Mutations in a minibinder against bacterial cytochrome c4

The surface of cytochrome c4 considered here combines helices with neighbouring loops. One helical stretch is rich in alanine and glycine, whose small size leaves the backbone within a binder's reach. A loop supplies isoleucine, asparagine, proline, leucine and tryptophan, and a further segment presents a methionine among prolines and polar residues.

The target sequence is: MNKWFITAIIALSIGFNLAHAAGNADEGKNKAAICAGCHGADGNSPINPLWPKIAGQSPRYIEKQIKDFKSGARVDQTMSPMAMPLSDQDIADLAAYYSSQKRQIGEAAADKVRTGEAIYRAGNLETGVAACMACHGPAGSGNPQANFPGIAGQHAPYVEKALKDFRDGKRTNDASKMMQGVASRMSDEEMAAVAQYVQGLSR

The binder, a 78-residue miniprotein, starts as: MENLTEEQKEEVEDLLSEVYKYLALAIYSEKQGKDDGYAEKFKEAYEKAVKKYPDYFEPNIPKSISEFKEQIKKQFQQ

A model of the two together, with the target as the first chain:
Amino acid sequence: MNKWFITAIIALSIGFNLAHAAGNADEGKNKAAICAGCHGADGNSPINPLWPKIAGQSPRYIEKQIKDFKSGARVDQTMSPMAMPLSDQDIADLAAYYSSQKRQIGEAAADKVRTGEAIYRAGNLETGVAACMACHGPAGSGNPQANFPGIAGQHAPYVEKALKDFRDGKRTNDASKMMQGVASRMSDEEMAAVAQYVQGLSR
Amino acid sequence: MENLTEEQKEEVEDLLSEVYKYLALAIYSEKQGKDDGYAEKFKEAYEKAVKKYPDYFEPNIPKSISEFKEQIKKQFQQ
């Protein structure tokens, strides 16, 4: 086997691996200026707690949400038009950049944290609310293979709004209606309590 | 913000979302070379928010697109 044959195999493998990597975090940083206005340069969305933290989120989950905003499978008056001009490469690069950022953990309201923990860990057997940790994990880290998002440290107002949107059918981009099924059995009090628990949840 | 009721906090969050929605749309339209009226809607939303909650909005929220762009530039230089 000569040097040129080995070099050709290595170059092909490198090129194939780059195509499978999907996104480049340095390119994502260069593209992030408009995103940072709401989500911050680090993705922690400090200005408005209705805007989700995207720092440290699974890149696959970020890509899906942006694509769903672009396609209309998920609708938001701000994110939907912001997603429209993004190419598949832009989406992959932005997802790589923000997934590499560190999520900041918030604080739970003291009067809600015990109820929220109970719902998160055990659900509500009387009403049929499934335990959140069955999919999102005991530390709220999510499951990238199943495309279940990391929710630890997420802004409580965003979490509560997302649960209400799933329950009310305003958000329907969840695989197999999983979040719609969970949220449809939750009371407003349960949503508020679990949102506070999640906001203060750390690994 | 400590003296705000829960209802007032929700209103501040809604006003914030409106301000930043039109700011983002105005910047997008500017990059496309279009005048979709979003710069005027941003100004209107900002003025409405400052009128109602001046102590929160004036010191914390960019009052113009150029202030916003400078703020973002600084975030990425750190």
């Amino acid at each position: 086997m000569n040097k040129w044959f080995i070099t050709a195999i290595i170059a092909l493998s490198i090129g194939f691996n780059l195509a499978h990597a999907a996104g480049n975090a340095d390119e994502g940083k260069n593209k992030a200026a408009i995103c940072a206005g709401c989500h911050g340069a680090d993705g922690n969305s400090p200005i408005n707690p209705l805007w989700p933290k995207i720092a440290g989120q699974s890149p696959r989950y970020i890509e899906k949400q942006i694509k769903d905003f672009k396609s209309g499978a998920r609708v938001d008056q701000t994110m939907s038009p912001m997603a429209m001009p993004l190419s598949d490469q832009d989406i992959a690069d932005l997802a790589a950049y923000y997934s590499s950022q560190k999520r900041q953990i918030g604080e739970a309201a003291a009067d809600k944290v015990r109820t929220g923990e109970a719902i998160y860990r055990a659900g509500n057997l009387e009403t049929g609310v499934a335990a959140c940790m069955a999919c999102h994990g005991p530390a709220g880290s999510g499951n990238p293979q199943a495309n279940f998002p990391g929710i630890a440290g997420q802004h409580a107002p965003y979490v509560e709004k997302a649960l209400k949107d799933f329950r009310d059918g305003k958000r329907t981009n969840d695989a197999s209606k999983m979040m719609q099924g969970v949220a449809s059995r939750m009371s407003d009090e349960e949503m508020a309590a679990v949102a506070q628990y999640v906001q203060g949840l750390s690994r | 913000m400590e003296n705000l009721t829960e209802e007032q906090k929700e209103e501040v969050e809604d006003l914030l979302s409106e301000v930043y929605k039109y700011l983002a749309l105005a910047i997008y339209s500017e990059k496309q070379g279009k005048d979709d009226g979003y710069a005027e809607k941003f100004k209107e939303a900002y003025e409405k928010a400052v009128k109602k909650y001046p102590d929160y909005f004036e010191p914390n929220i960019p009052k113009s697109i150029s202030e916003f762009k400078e703020q973002i530039k600084k975030q990425f230089q750190q």

All the structures below are computed predictions, and the outcomes come from evaluating their interfaces rather than from measurement. Each step makes one mutation in the best design so far and is compared with that design.

1. What happens when A24E puts a charge into the binder's first helix? The design ranks about the same as the start. Glutamate is longer and much more polar than alanine, but neither version can be placed reliably on the target, so there are no contacts to compare. The starting design remains the best design so far.

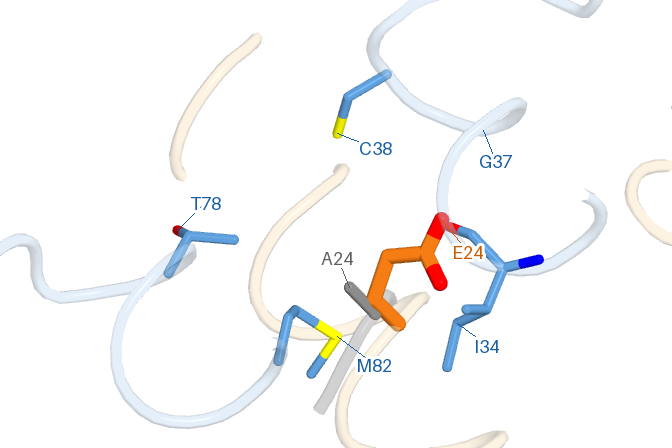
A24E is shown with the old side chain in gray, the new one in orange, and target residues I34, G37, C38, T78 and M82 in blue. Throughout, dashed lines are the polar contacts of just the one model drawn; a bond that most other predictions lack is treated as absent in the text.

2. How does F76Y, in the binder's fourth helix, fare? It ranks lower and is not kept. Tyrosine preserves the aromatic ring and adds a hydroxyl at its tip. The binder's placement is uncertain both before and after, so the decline cannot be traced to a particular contact.

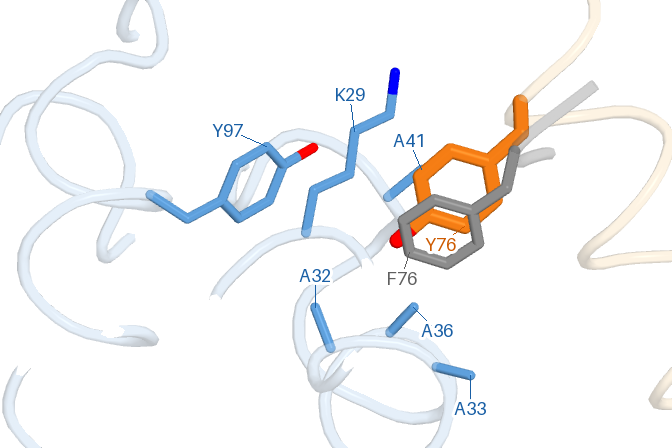
F76Y is shown with target residues K29, A32, A33, A36, A41 and Y97.

3. What about Q75R, one position earlier in that helix? This variant is predicted to bind worse, and Q75 stays. Arginine replaces a neutral amide with a longer, positively charged group, but the models do not establish what either side chain meets on the target.

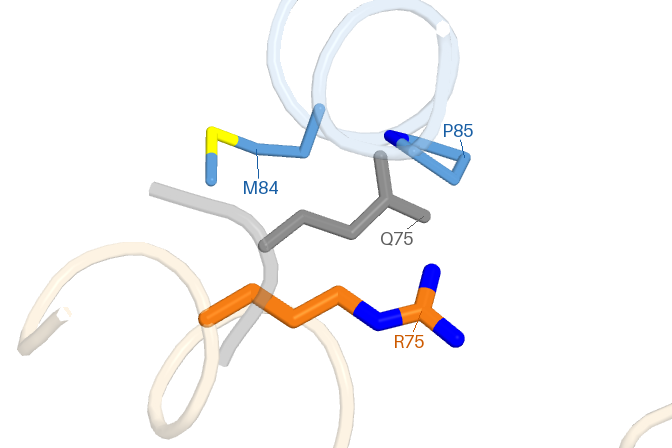
Q75R is shown with target residues M84 and P85, with the old binder laid onto the new pose.

4. What does F76Q do to the starting design? The modelled interaction gets weaker, so the mutation is dropped. Glutamine gives up a broad nonpolar ring for a flexible polar chain. Losing hydrophobic surface could matter, though there is no dependable structure of the complex against which to check that idea.

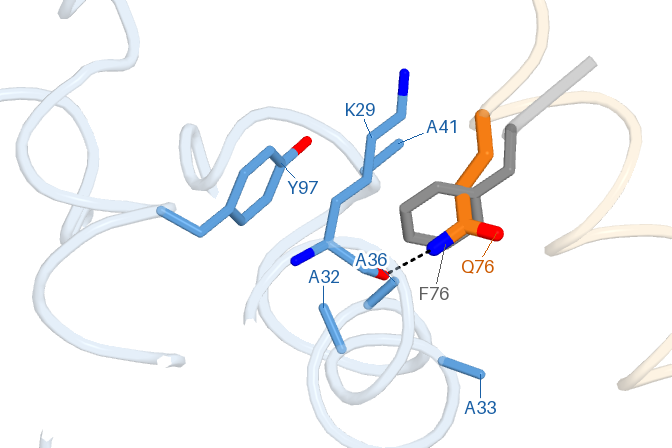
F76Q is shown beside target residues K29, A32, A33, A36, A41 and Y97.

5. How does the first helix respond to S17W? The design ranks lower, and serine is retained. Tryptophan needs far more room than serine and lacks its hydroxyl. Whether either difference is responsible is unclear, because neither design settles convincingly onto the target.

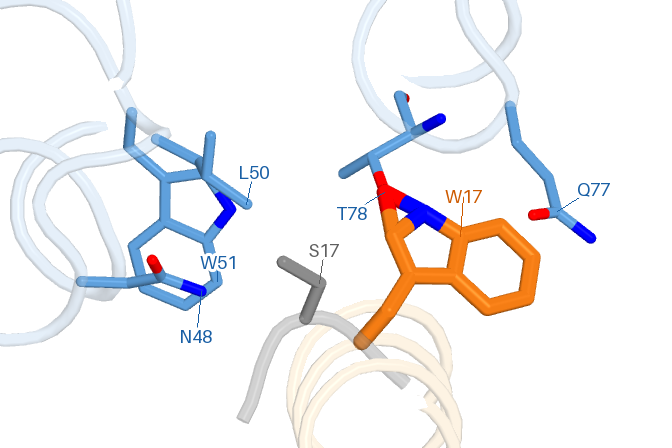
S17W is shown with target residues N48, L50, W51, Q77 and T78.

6. What comes of Q75Y, which puts an aromatic ring at binder position 75? Predicted binding is worse, and the mutation is set aside. Both arginine and tyrosine now rank below glutamine here, although the docking remains too doubtful to show why.

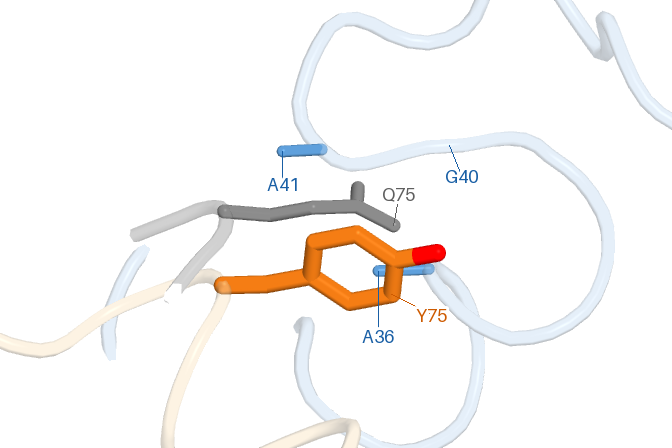
Q75Y is shown with target residues A36, G40 and A41.

7. Where does K21Y, in the first helix, rank? It comes in lower than the start, which is still the best design so far. The mutation trades a flexible, positively charged chain for a rigid, neutral ring. With the binder's position unresolved in both versions, contacts offer no explanation.

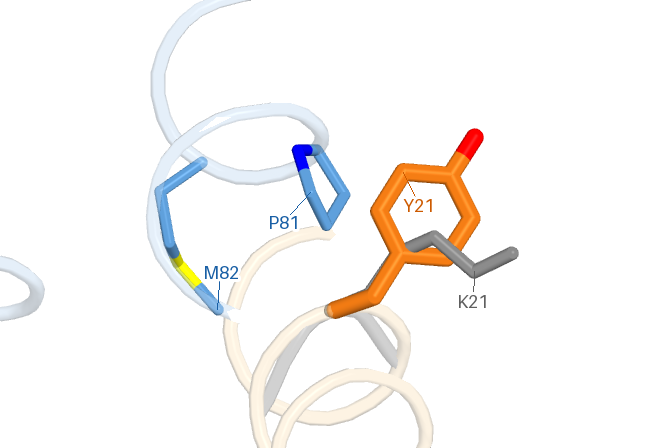
K21Y is shown with target residues P81 and M82, with the old binder laid onto the new pose.

8. What follows from L16E, also in the first helix? The design is predicted to bind better and becomes the best design so far. With leucine the binder has no reliable placement, whereas now it has a defined one, in which E16 forms a hydrogen bond to N48 in a target loop. A carboxylate can accept a hydrogen bond from asparagine, which leucine's hydrocarbon side chain cannot do. Such bonds depend on direction as well as distance, so this one plausibly helps fix the helix against the loop.

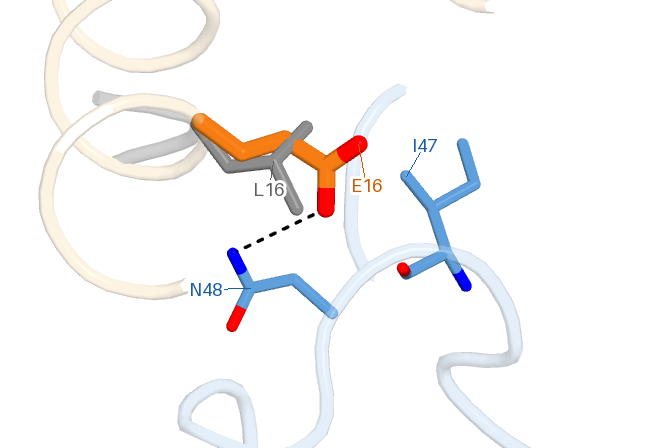
L16E is shown with target residues I47 and N48.

9. With E16 in place, what is the effect of Y28L, farther along the same helix? The modelled interaction gets much stronger, and L28 is carried forward. Tyrosine lies against the target's M82 and P85, while leucine touches only M82. Leucine's compact, nonpolar side chain is a natural partner for methionine, and it may let the helix sit more comfortably than the long, hydroxyl-tipped ring does. Touching more of the target is not necessarily fitting it better, though the contacts alone do not explain the size of the gain.

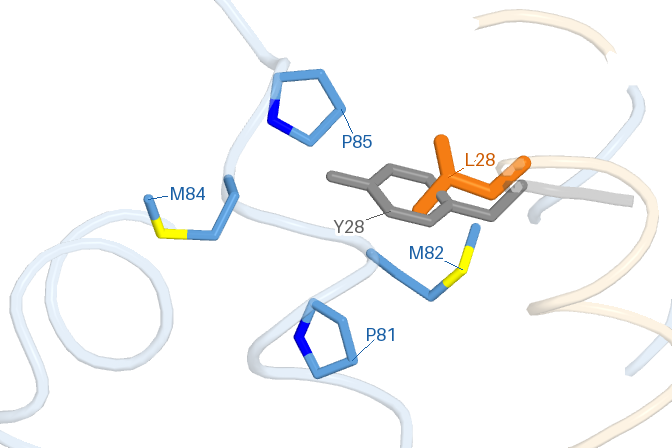
Y28L is shown with target residues P81, M82, M84 and P85.

10. How does E13Y, earlier in the first helix, compare? It ranks higher, so the best design so far now carries Y13, E16 and L28. Glutamate already rests against the target's P49 and L50, and its backbone makes a hydrogen bond to the target's N48. Tyrosine keeps all of this and also lies against N48. The likely benefit is that a flat ring covers this loop, with its nonpolar proline and leucine, better than a charged chain can.

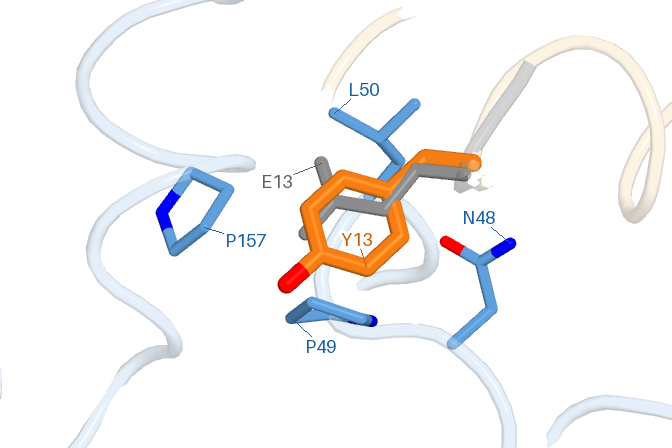
E13Y is shown with target residues N48, P49, L50 and P157.

11. What if binder position 28 changes again, with L28R? The variant is predicted to bind worse, and leucine stays. Arginine keeps leucine's contact with the target's M82, reaches P85, and adds a hydrogen bond to the backbone of P81. That bond may not repay the cost of holding a charge against a largely nonpolar patch. Tyrosine and arginine both extend to P85 and both rank below leucine, which suggests a preference for a shorter side chain with no polar tip.

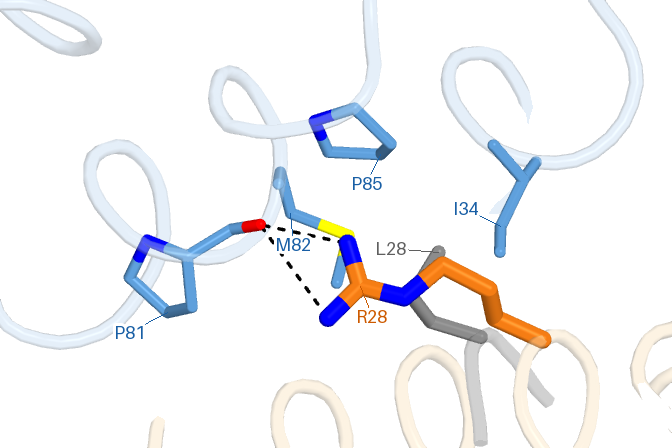
L28R is shown with target residues I34, P81, M82 and P85.

12. What does F76Q do now that the binder has a defined position? It ranks lower and is again left out. Phenylalanine spreads across the target's K29, A32, A33, A36 and A41, but glutamine reaches only A33. The binder's neighbouring Q75 also loses its hydrogen bonds to the backbone of target residues A36 and A41, along with its contact with G40. The ring appears both to cover the alanine-rich surface and to hold its neighbour where it can bond.

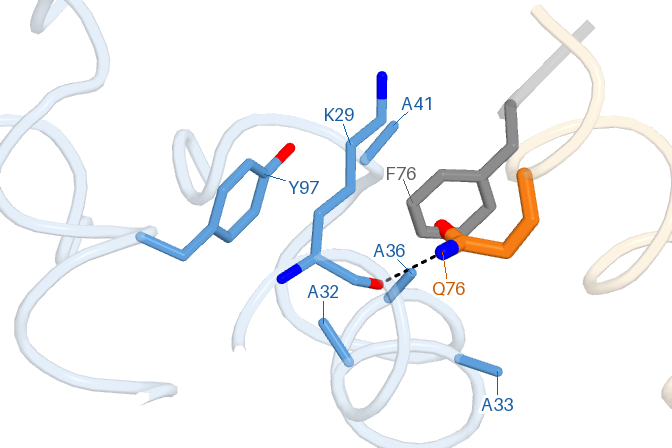
F76Q is shown among target residues K29, A32, A33, A36, A41 and Y97.

13. What happens when A24F enlarges a side chain in the first helix? The modelled interaction gets much weaker, so alanine is kept. Alanine touches only the target's M82, whereas phenylalanine also meets I34, G37, C38 and T78. Elsewhere, binder S17 gains a hydrogen bond to target N48, but binder K21 parts from target T78, binder L28 leaves target M82, and binder Q75 loses its bond to the backbone of target A36. The ring probably acts as a wedge, making its own contacts while displacing others. The indifferent result for A24E says little about the room here, since it comes from a binder with no settled position.

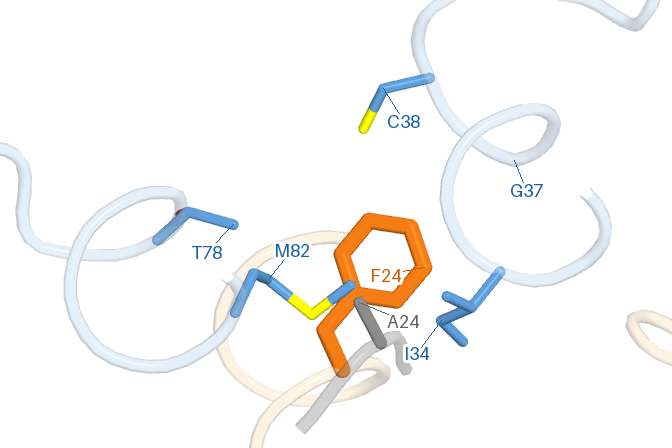
A24F is shown with target residues I34, G37, C38, T78 and M82.

14. How does the design fare when I72A shortens a side chain in the fourth helix? It ranks far lower, and the mutation is not adopted. Isoleucine sits against the target's A33 and G37, which alanine only grazes. The binder's F76 picks up a contact with the target's Y97, without making up the difference. Because alanine and glycine project so little from the target helix, the binder probably has to supply the bulk that fills this space.

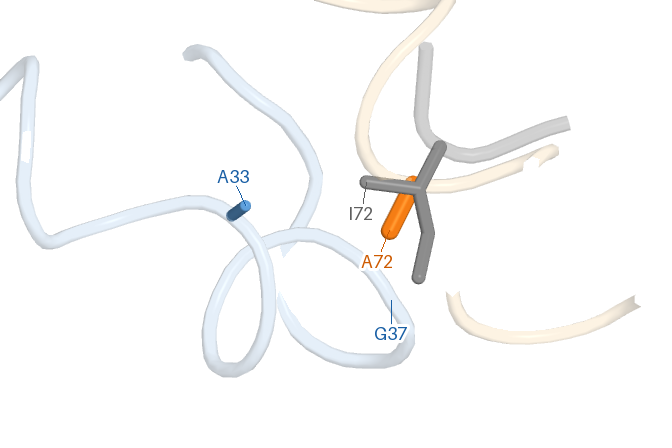
I72A is shown with target residues A33 and G37.

15. What results from F76H, which exchanges one ring for another? Predicted binding is worse, so F76 remains. Of phenylalanine's target partners, histidine keeps only A33, and it adds N30. As with glutamine, the binder's Q75 loses its hold on target residues A36, G40 and A41. A smaller, more polar ring seems a poor match for these methyl groups. Tyrosine's earlier result, though structurally uncertain, also fits a preference for a wholly nonpolar ring.

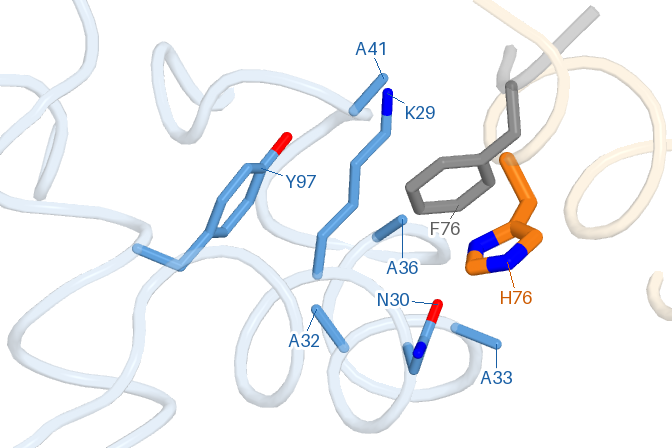
F76H is shown with target residues K29, N30, A32, A33, A36, A41 and Y97.

16. What does a larger side chain do at binder position 72, with I72F? The design is predicted to bind far worse, and isoleucine is retained. Phenylalanine keeps the contact with the target's A33 but meets A36 in place of G37. Binder Q75 loses its bond to the backbone of target A36 and its contact with G40, while binder S17 gains a bond to target N48. With alanine and phenylalanine both ranking far lower, this position appears to need the intermediate size and perhaps the branched shape of isoleucine.

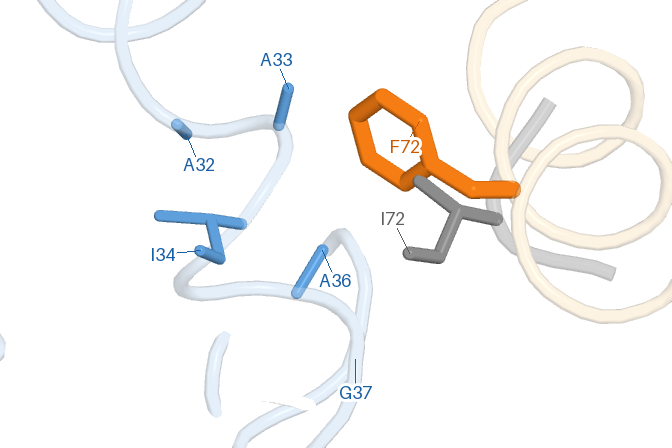
I72F is shown with target residues A32, A33, I34, A36 and G37.

The best design overall is the one from step 10, which combines E13Y, L16E and Y28L. It ranks far higher than the start, and its interface is predicted with confidence.

Its sequence is: MENLTEEQKEEVYDLESEVYKYLALAILSEKQGKDDGYAEKFKEAYEKAVKKYPDYFEPNIPKSISEFKEQIKKQFQQ

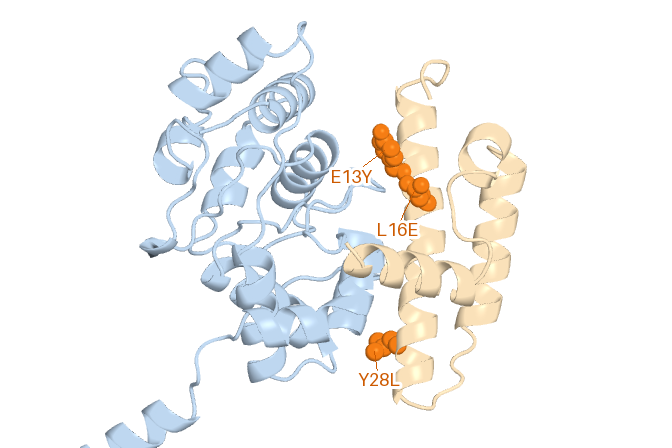
The whole final complex is shown with the target in pale blue, the binder in pale orange, and the side chains that differ from the start as orange spheres.

The predictions favor a binder that meets this target with its first and fourth helices. At the target loop from I47 to W51, they favor an aromatic ring at binder position 13 and a hydrogen-bond acceptor at position 16, facing the target's N48. Nearby, binder S17 bonds to target W51, and binder K21 bonds to target Q77 and touches T78. Binder Y20 lies against target C38, I47 and W51, although no step tests it.

Around the target's M82, the predictions favor modest nonpolar side chains: a small alanine at binder position 24 and leucine at 28. The binder's L25 and I27, also untested, extend this surface to the target's P81 and I34. Over the alanine-rich target helix, the preferred binder residues are a medium, branched isoleucine at 72, a glutamine at 75 that bonds to the target backbone, and a nonpolar phenylalanine ring at 76.

The changes to avoid, by these predictions, are a bulky ring at binder position 24 or 72, a very small side chain at 72, long polar-tipped side chains at 28, and polar groups at 76. Larger replacements at 17, 21 and 75 are also disfavored, on less certain structural evidence. Added contacts are a poor trade in these models when they disturb the packing and hydrogen bonds around them.